Biochemist: A tryptophan sits in one strand of the binding site on our target, a YhcH/YjgK/YiaL family protein from Schaedlerella.

The target sequence is: MIIDNLKNFSLYEKMDPLFKAAFDFLRSLEGRDLSEGKYSILNDEVYANLFSYDTMEPEKLKYEYHRKYADIHYIRKGEECIYWSRPGIQQPDDYNAETDVGFLTDICGTAIPVREGDVVVLFPEDVHKPKCIRLDSCRVEKVVIKVRLEE

The 93-residue starting minibinder is: DDDENRRRIILVDWFPTLREARRFLRLFRREQRRILPNADLEVEIVREPDGYTVIQDLYIDRDEYSDDDILRLLAFRARIMPNYRYVRPFFRR

Backbone model:
């Protein structure tokens, strides 16, 4: 798991062309007032979800993971903790291929604070529980970009 | 701190044993001091029921180091981390 700032996007664009498309989209949001929803960036290979929520107690939320797409989380406003757990605990029967998400309960993880302007890169090995309270419950405005991985 | 001249990169890793976590940290810190001698590195090892989570906060002055210098250190981390299917290929080139 890596957390950096959007200002540093040039470093990550060298790693994958689809990641470049994702970071180009994130930079394009500065000064724009886009409504919440799903946006195609590059067909089904790169797409964004813009949404908001109030952070909740970690005990009310589940760990999740993906297999088809990597996640890029960008905090536009607010703060949260993402609980992170070790790679290799995913179970085949926890995964839904239609939604590209598996859920896990009763596992251990570490709270990682994430603040406004932070970019988090999560791969299929990164089991994570987002939307958790860091200090007090607050409204978070987030962009999650899905980047298609090779099989 | 997240000022205009200071970049913060957070790296999260996990190891089944404290010995492996400490070995990783020794190798990483040696290379970090070689490539980015003026960067600040803060480290936390968190004991979990099944192993150890390693959290590294790397603070870098933007005016001192290029993206290529930082990428060399991140690529080194990828070479010494466990071989995971997707996390490690992020640095393959």
């Amino acid at each position: 798991m890596i957390i950096d700032n959007l200002k540093n996007f040039s470093l990550y664009e060298k790693m994958d062309p689809l990641f470049k498309a994702a970071f180009d989209f994130l930079r394009s949001l500065e000064g724009r007032d886009l409504s919440e929803g799903k946006y195609s960036i590059l067909n089904d290979e790169v797409y964004a979800n813009l949404f908001s929520y109030d952070t909740m107690e970690p005990e009310k939320l589940k760990y999740e993971y993906h297999r088809k797409y990597a996640d890029i989380h960008y905090i536009r406003k607010g703060e949260e903790c993402i609980y992170w757990s070790r790679p290799g605990i995913q179970q085949p029967d926890d995964y839904n291929a239609e939604t590209d998400v598996g859920f896990l309960t009763d596992i251990c993880g570490t709270a990682i604070p994430v603040r406004e302007g932070d970019v988090v890169v999560l791969f299929p090995e990164d089991v994570h529980k987002p939307k958790c309270i860091r200090l007090d419950s607050c409204r978070v405005e987030k962009v999650v970009i899905k980047v298609r991985l090779e099989e | 701190d997240d000022d205009e001249n200071r970049r913060r990169i957070i790296l999260v890793d996990w190891f089944p044993t404290l010995r492996e976590a400490r070995r990783f940290l020794r190798l990483f810190r040696r290379e970090q001091r070689r490539i980015l001698p003026n960067a600040d590195l803060e480290v936390e090892i968190v004991r979990e029921p099944d192993g150890y989570t390693v959290i590294q906060d790397l603070y870098i002055d933007r005016d001192e180091y290029s993206d290529d210098d930082i990428l060399r250190l991140l690529a080194f981390r990828a070479r010494i981390m466990p071989n995971y299917r997707y996390v490690r290929p992020f640095f393959r080139r």

How do they meet?

Structural biologist: The binder's first strand pairs with the target's N-terminal strand, and its Val12, Trp14 and Thr53 rest on that tryptophan, Trp84. Two binder helices cover the target's Leu11, Met15, Phe19 and Phe123. All structures and changes in binding here are computed, not measured.

Biochemist: The first trial changes the binder's Ile9 to Val, Pro49 to Met and Phe90 to Tyr. How would you describe the impact?

Structural biologist: Ile9 lies against the target's Asp4, Pro49 against Cys108, and Phe90 against Met15, Phe19 and Phe123. The predicted impact is negative, so the start remains the current lead. Val9 only grazes the target, Met49 keeps Cys108, and Tyr90 adds Asp16 and Leu149. A shorter strand side chain or a looser loop might be responsible.

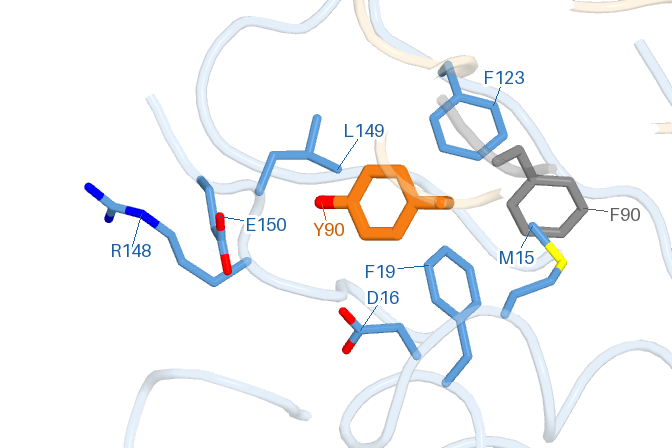
Binder Phe90 to Tyr, with the old side chain gray, the new one orange, and target residues including Met15, Phe19 and Phe123 blue. The close-ups each come from a single predicted structure, whose polar contacts are dashed; the description keeps to bonds found in a majority of the models.

Biochemist: Is Arg62 to Asp with Pro82 to Asp predicted to bind less well than the current lead?

Structural biologist: Both are in binder loops. Arg62 hydrogen bonds to the target's Asn8, near Lys7, while Pro82 has no lasting contact. The prediction is yes, far less well. Neither aspartate engages the target, and the binder's Tyr84 and Arg85 let go of target Glu125. Removing the proline may unsettle their loop.

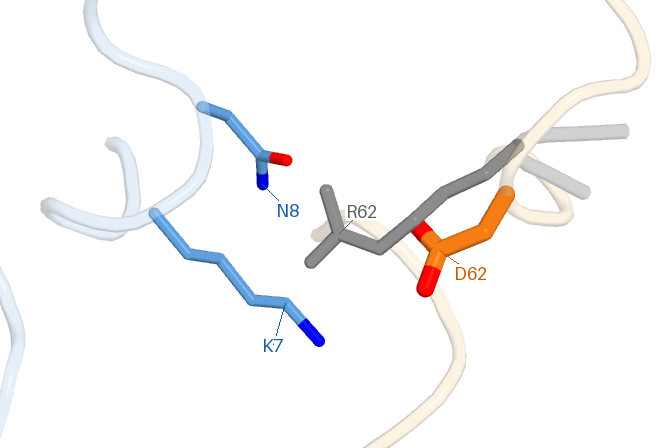
Binder Arg62 to Asp, beside target Lys7 and Asn8.

Biochemist: Should I prioritize Leu74 to Ala, Phe90 to Tyr and Phe91 to Tyr?

Structural biologist: In the binder's helices, Leu74 brushes the target's Leu11 and Tyr12, Phe90 covers the Met15 patch, and Phe91 touches Ile2 and Met15. Deprioritize this variant; predicted binding falls sharply. No reliable pose emerges, so any explanation is tentative, but a cavity at 74 or a buried hydroxyl at 91 could be costly.

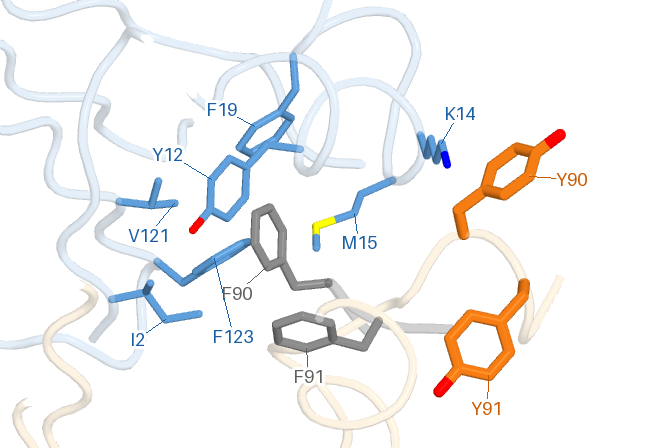
Binder Phe90 to Tyr and Phe91 to Tyr, laid onto the earlier pose near target Ile2, Met15, Phe19 and Phe123.

Biochemist: Do Asp2 to Asn, Arg7 to Lys and Val12 to Leu enhance predicted binding?

Structural biologist: The binder's Asp2 is off the interface. In its first strand, Arg7 forms a salt bridge with target Asp4, and Val12 pairs backbones with Met1 while touching Trp84 and Ile112. No, computed binding is greatly reduced. Lys7 keeps the bridge, but Leu12 loses the backbone bond, and binder Ile55 leaves Ile112. Leucine may be too bulky for close strand pairing.

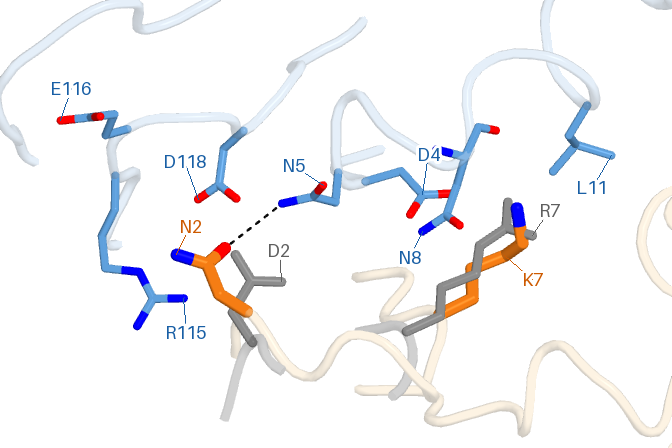
Binder Arg7 to Lys and Asp2 to Asn, with target Asp4, Asn8 and Arg115.

Biochemist: Is Asp2 to Ser with Ile70 to Met a gain or a loss?

Structural biologist: Asp2 has no partner, and Ile70, in the binder's second helix, leans on target Leu11. Seemingly neither; the prediction is a wash, and the current lead stays. Ser2 remains free and Met70 still meets Leu11, so another hydrophobic side chain apparently serves there.

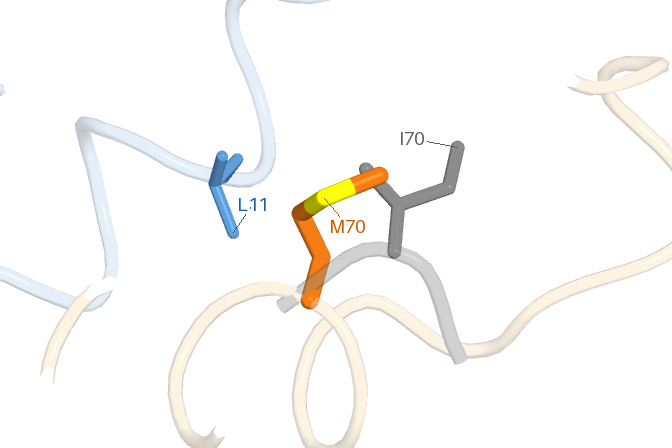
Binder Ile70 to Met, next to target Leu11.

Biochemist: Would Arg7 to Lys, Ile10 to Leu and Glu48 to Asn be expected to disrupt binding?

Structural biologist: Arg7 touches the target's Asp4, Asn8 and Leu11, Ile10 pairs with Ile3, and Glu48 hydrogen bonds from a loop to Thr110. Yes, modelled binding is weaker. Lys7 no longer reaches Leu11, but the salt bridge and those hydrogen bonds survive, so the contacts explain little. Leucine's lower strand preference might matter.

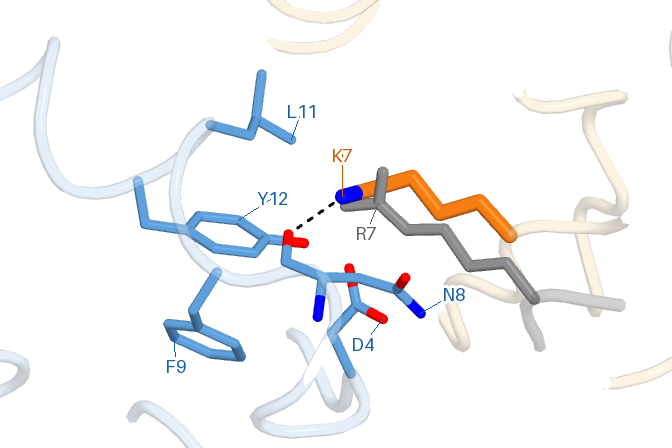
Binder Arg7 to Lys, with target Asp4, Asn8 and Leu11.

Biochemist: What is the impact of Arg7 to Gln with Ile10 to Thr?

Structural biologist: These are again the binder residues facing target Asp4 and Ile3. The predicted impact is positive, and this becomes the current lead. Gln7 hydrogen bonds to Asp4, Thr10 preserves the pairing with Ile3, and binder Leu74 settles against Tyr12. Threonine, beta-branched like isoleucine, plausibly suits the strand, though neither substitution can be credited alone.

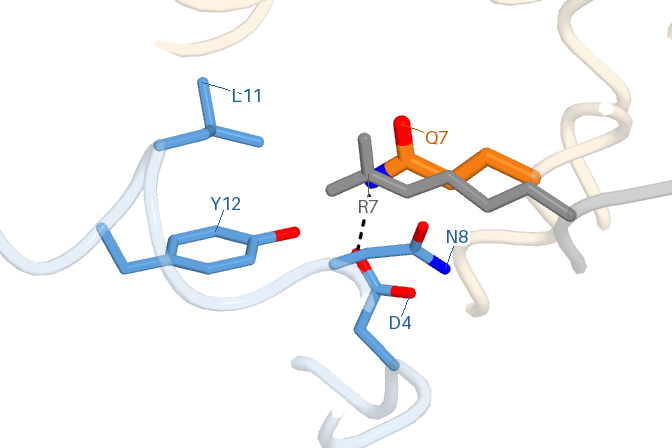
Binder Arg7 to Gln, near target Asp4 and Asn8.

Biochemist: Is Tyr84 to Lys with Tyr86 to Asn predicted to bind less well?

Structural biologist: In this binder loop, Tyr84 touches the target's Arg86 and Glu125, while Tyr86 spans Phe123, Pro124, Glu125 and Leu149. Yes, predicted binding is weaker. Lys84 loses contact, Asn86 merely skims Pro87, and binder Arg85 drops its backbone bond to Glu125. The rings probably supply broad packing that holds the loop down.

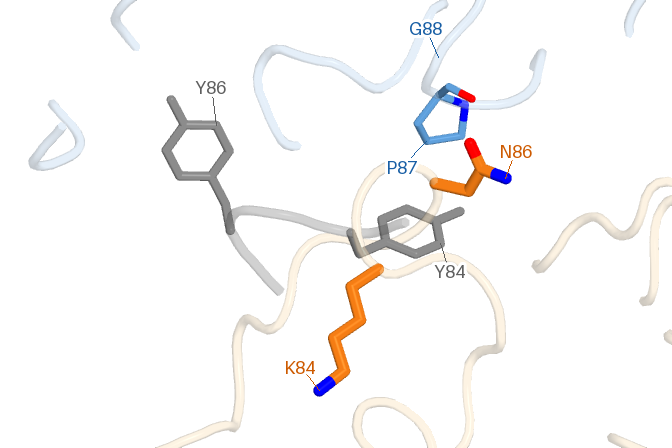
Binder Tyr86 to Asn and Tyr84 to Lys, with the old binder laid onto the new pose near target Pro87 and Gly88.

Biochemist: Should I prioritize Glu48 to Asp, Asp68 to His and Arg77 to Glu?

Structural biologist: Glu48 bonds to target Thr110. In the binder's second helix, Asp68 currently has no steady partner, and Arg77 grazes Met1 and Ile2. No, predicted binding falls. None of the replacements holds a contact, and the binder's Arg85 again releases Glu125. Asparagine reached Thr110 from position 48, so aspartate's shortness alone is an unlikely explanation.

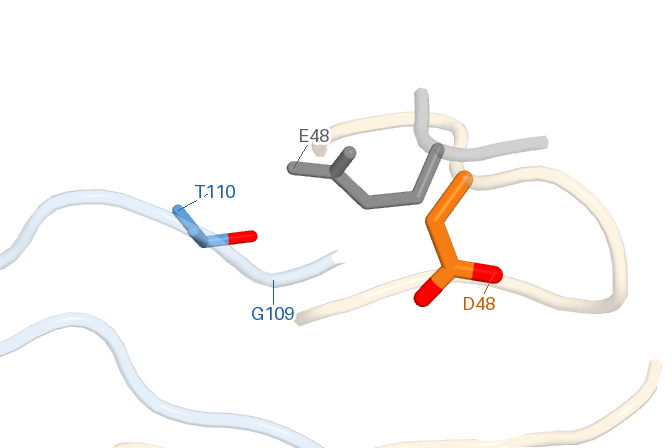
Binder Glu48 to Asp, beside target Gly109 and Thr110.

Biochemist: Do Leu11 to Lys, Asn83 to Arg and Phe90 to Tyr enhance computed binding?

Structural biologist: The binder's Leu11 rests on target Ile2, Asn83 is free, and Phe90 covers Met15, Asp16, Phe19 and Phe123. No, they greatly reduce predicted binding. Lys11 still meets Ile2, probably bringing charge into a hydrophobic seam. Tyr90 abandons Met15 and Phe19 and bonds to Glu125, which the binder's Tyr84 and Arg85 release.

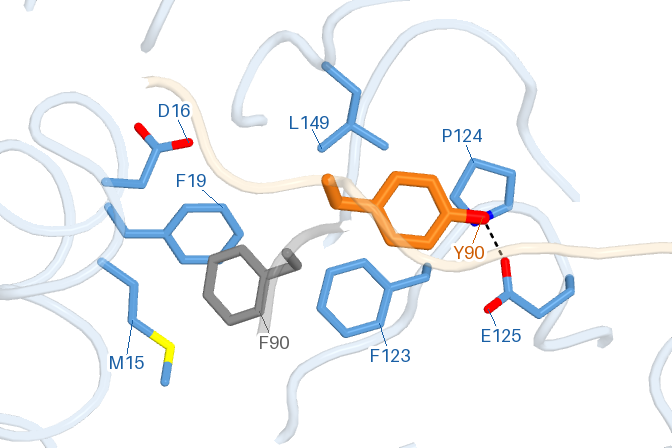
Binder Phe90 to Tyr, with target Met15, Phe19, Phe123 and Glu125.

Biochemist: Gain or loss for Glu48 to Tyr with Arg93 to Val?

Structural biologist: Glu48 has its bond to target Thr110, and the terminal Arg93 just brushes Met15. The models suggest neither, so the current lead stands. Val93 is free. Tyr48 lies along Cys108, Gly109 and Thr110 and adds hydrogen bonds, but the binder's Val46 and Pro49 lose their packing there, perhaps cancelling the benefit.

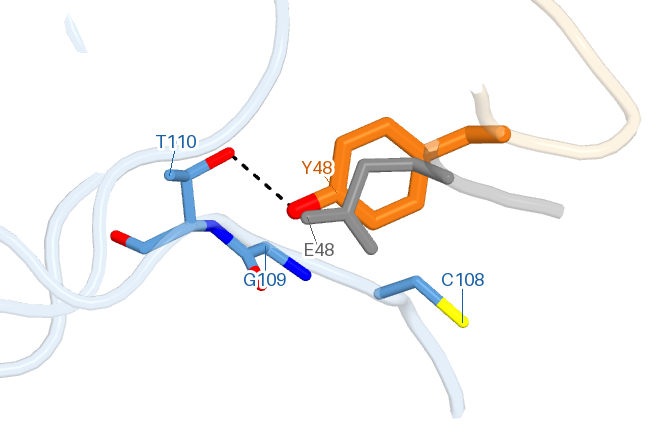
Binder Glu48 to Tyr, along target Cys108, Gly109 and Thr110.

Biochemist: Would Gln7 to Met with Phe91 to Asn disrupt modelled binding?

Structural biologist: Gln7 hydrogen bonds to target Asp4, and Phe91 sits on Ile2 and Met15. Yes, severely, according to the prediction. Met7 retains only Asn8, Asn91 holds nothing, and binder Phe90 slips off Phe19. Removing both a polar bond and a hydrophobic anchor probably loosens separate parts of the interface.

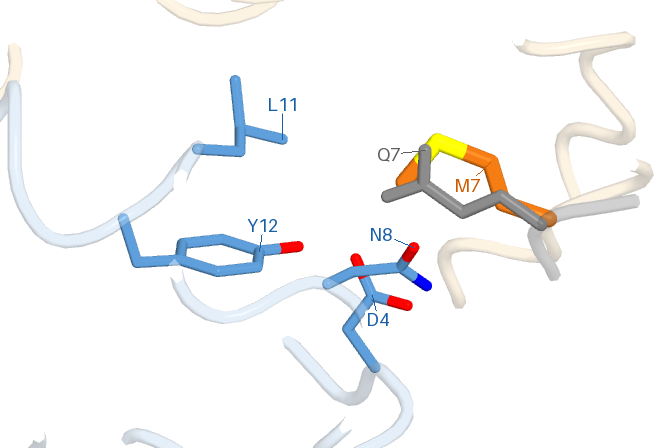
Binder Gln7 to Met, near target Asp4 and Asn8.

Biochemist: How would you describe Glu48 to Arg, Leu71 to Phe and Phe90 to Tyr?

Structural biologist: Glu48 meets the target's Thr110, Leu71 lies on Leu11 and Met15, and Phe90 occupies the Met15 patch. The computed effect is positive, making this the current lead. Arg48 bonds to the backbone of target Ser85 and Cys108, despite nearby Arg86. Phe71 adds Lys14, and Tyr90 keeps the patch while adding Leu149 and a bond to Glu150's backbone. Longer reach may help all three, but Tyr90 also appears in variants predicted to be weaker, so context seems to matter.

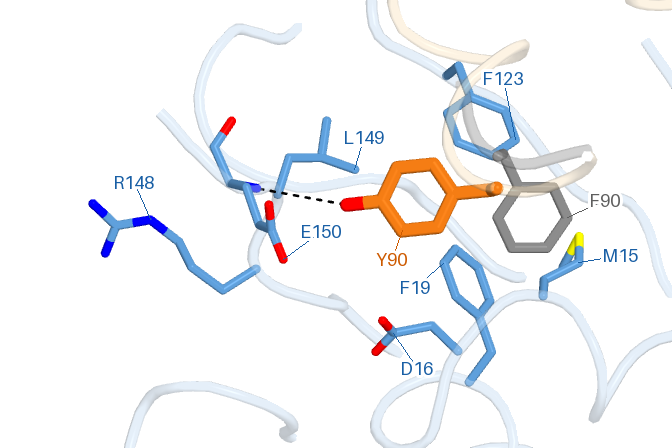
Binder Phe90 to Tyr, with target Met15, Phe19, Phe123, Leu149 and Glu150.

Biochemist: Is the variant with Gln7 to Gly, Arg85 to Ile and Tyr90 to Met predicted to bind less well?

Structural biologist: Gln7 bonds to the target's Asp4, Arg85 through its backbone to Glu125, and Tyr90 to Glu150. Yes, less well in the models. All three bonds disappear, a likely cause, although Met90 retains most of the hydrophobic packing. Glycine may also destabilize the strand.

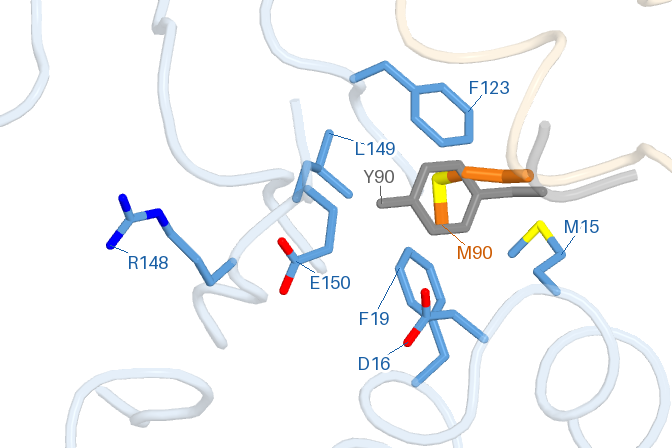
Binder Tyr90 to Met, with target Met15, Phe19, Phe123 and Glu150.

Biochemist: Should I prioritize Trp14 to Tyr, Asp67 to Glu and Asp68 to Tyr?

Structural biologist: Trp14 covers the target's Trp84, Arg86 and Pro87, Asp67 bonds to Ser10, and Asp68 now forms a salt bridge with Lys14. No, predicted binding drops steeply. Glu67 keeps its bond, but Tyr14 misses Pro87, Tyr68 gives up the bridge, and binder Arg48 leaves Ser85. The smaller ring and lost charge may both contribute.

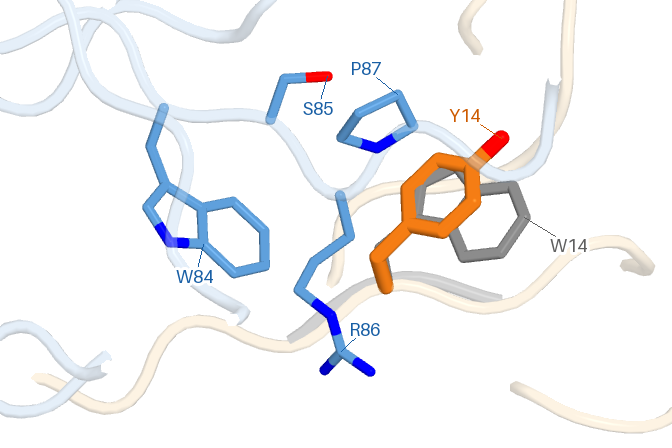
Binder Trp14 to Tyr, against target Trp84, Arg86 and Pro87.

Biochemist: Which design is best overall?

Structural biologist: The one carrying Gln7, Thr10, Arg48, Phe71 and Tyr90. It has a confidently modelled interface and is predicted to bind far better than the start.

Its sequence is: DDDENRQRITLVDWFPTLREARRFLRLFRREQRRILPNADLEVEIVRRPDGYTVIQDLYIDRDEYSDDDIFRLLAFRARIMPNYRYVRPYFRR

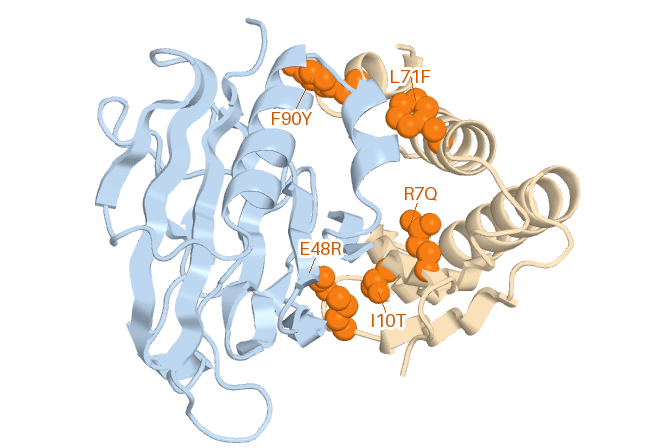
The final complex, with the target pale blue, the binder pale orange, and side chains that differ from the start as orange spheres.

Biochemist: What does this target want from a binder?

Structural biologist: The predictions favor a strand paired with the target's Met1 and Ile3, using beta-branched Thr10 and Val12, hydrophobic Leu11, and Gln7 to bond with target Asp4. They favor the binder's large Trp14 against target Trp84, with Arg48 reaching nearby backbone.

The target's hydrophobic patch around Met15 and Phe123 suits aromatic rings at binder positions 71, 86, 90 and 91. Around it, the models favor binder Asp68 beside target Lys14, and a loop whose backbone holds target Glu125.

They disfavor variants with extra bulk at binder position 12, charge at 11, polar groups at 91, or rings removed from 84 and 86. Since substitutions always came in groups, each of these preferences is an inference.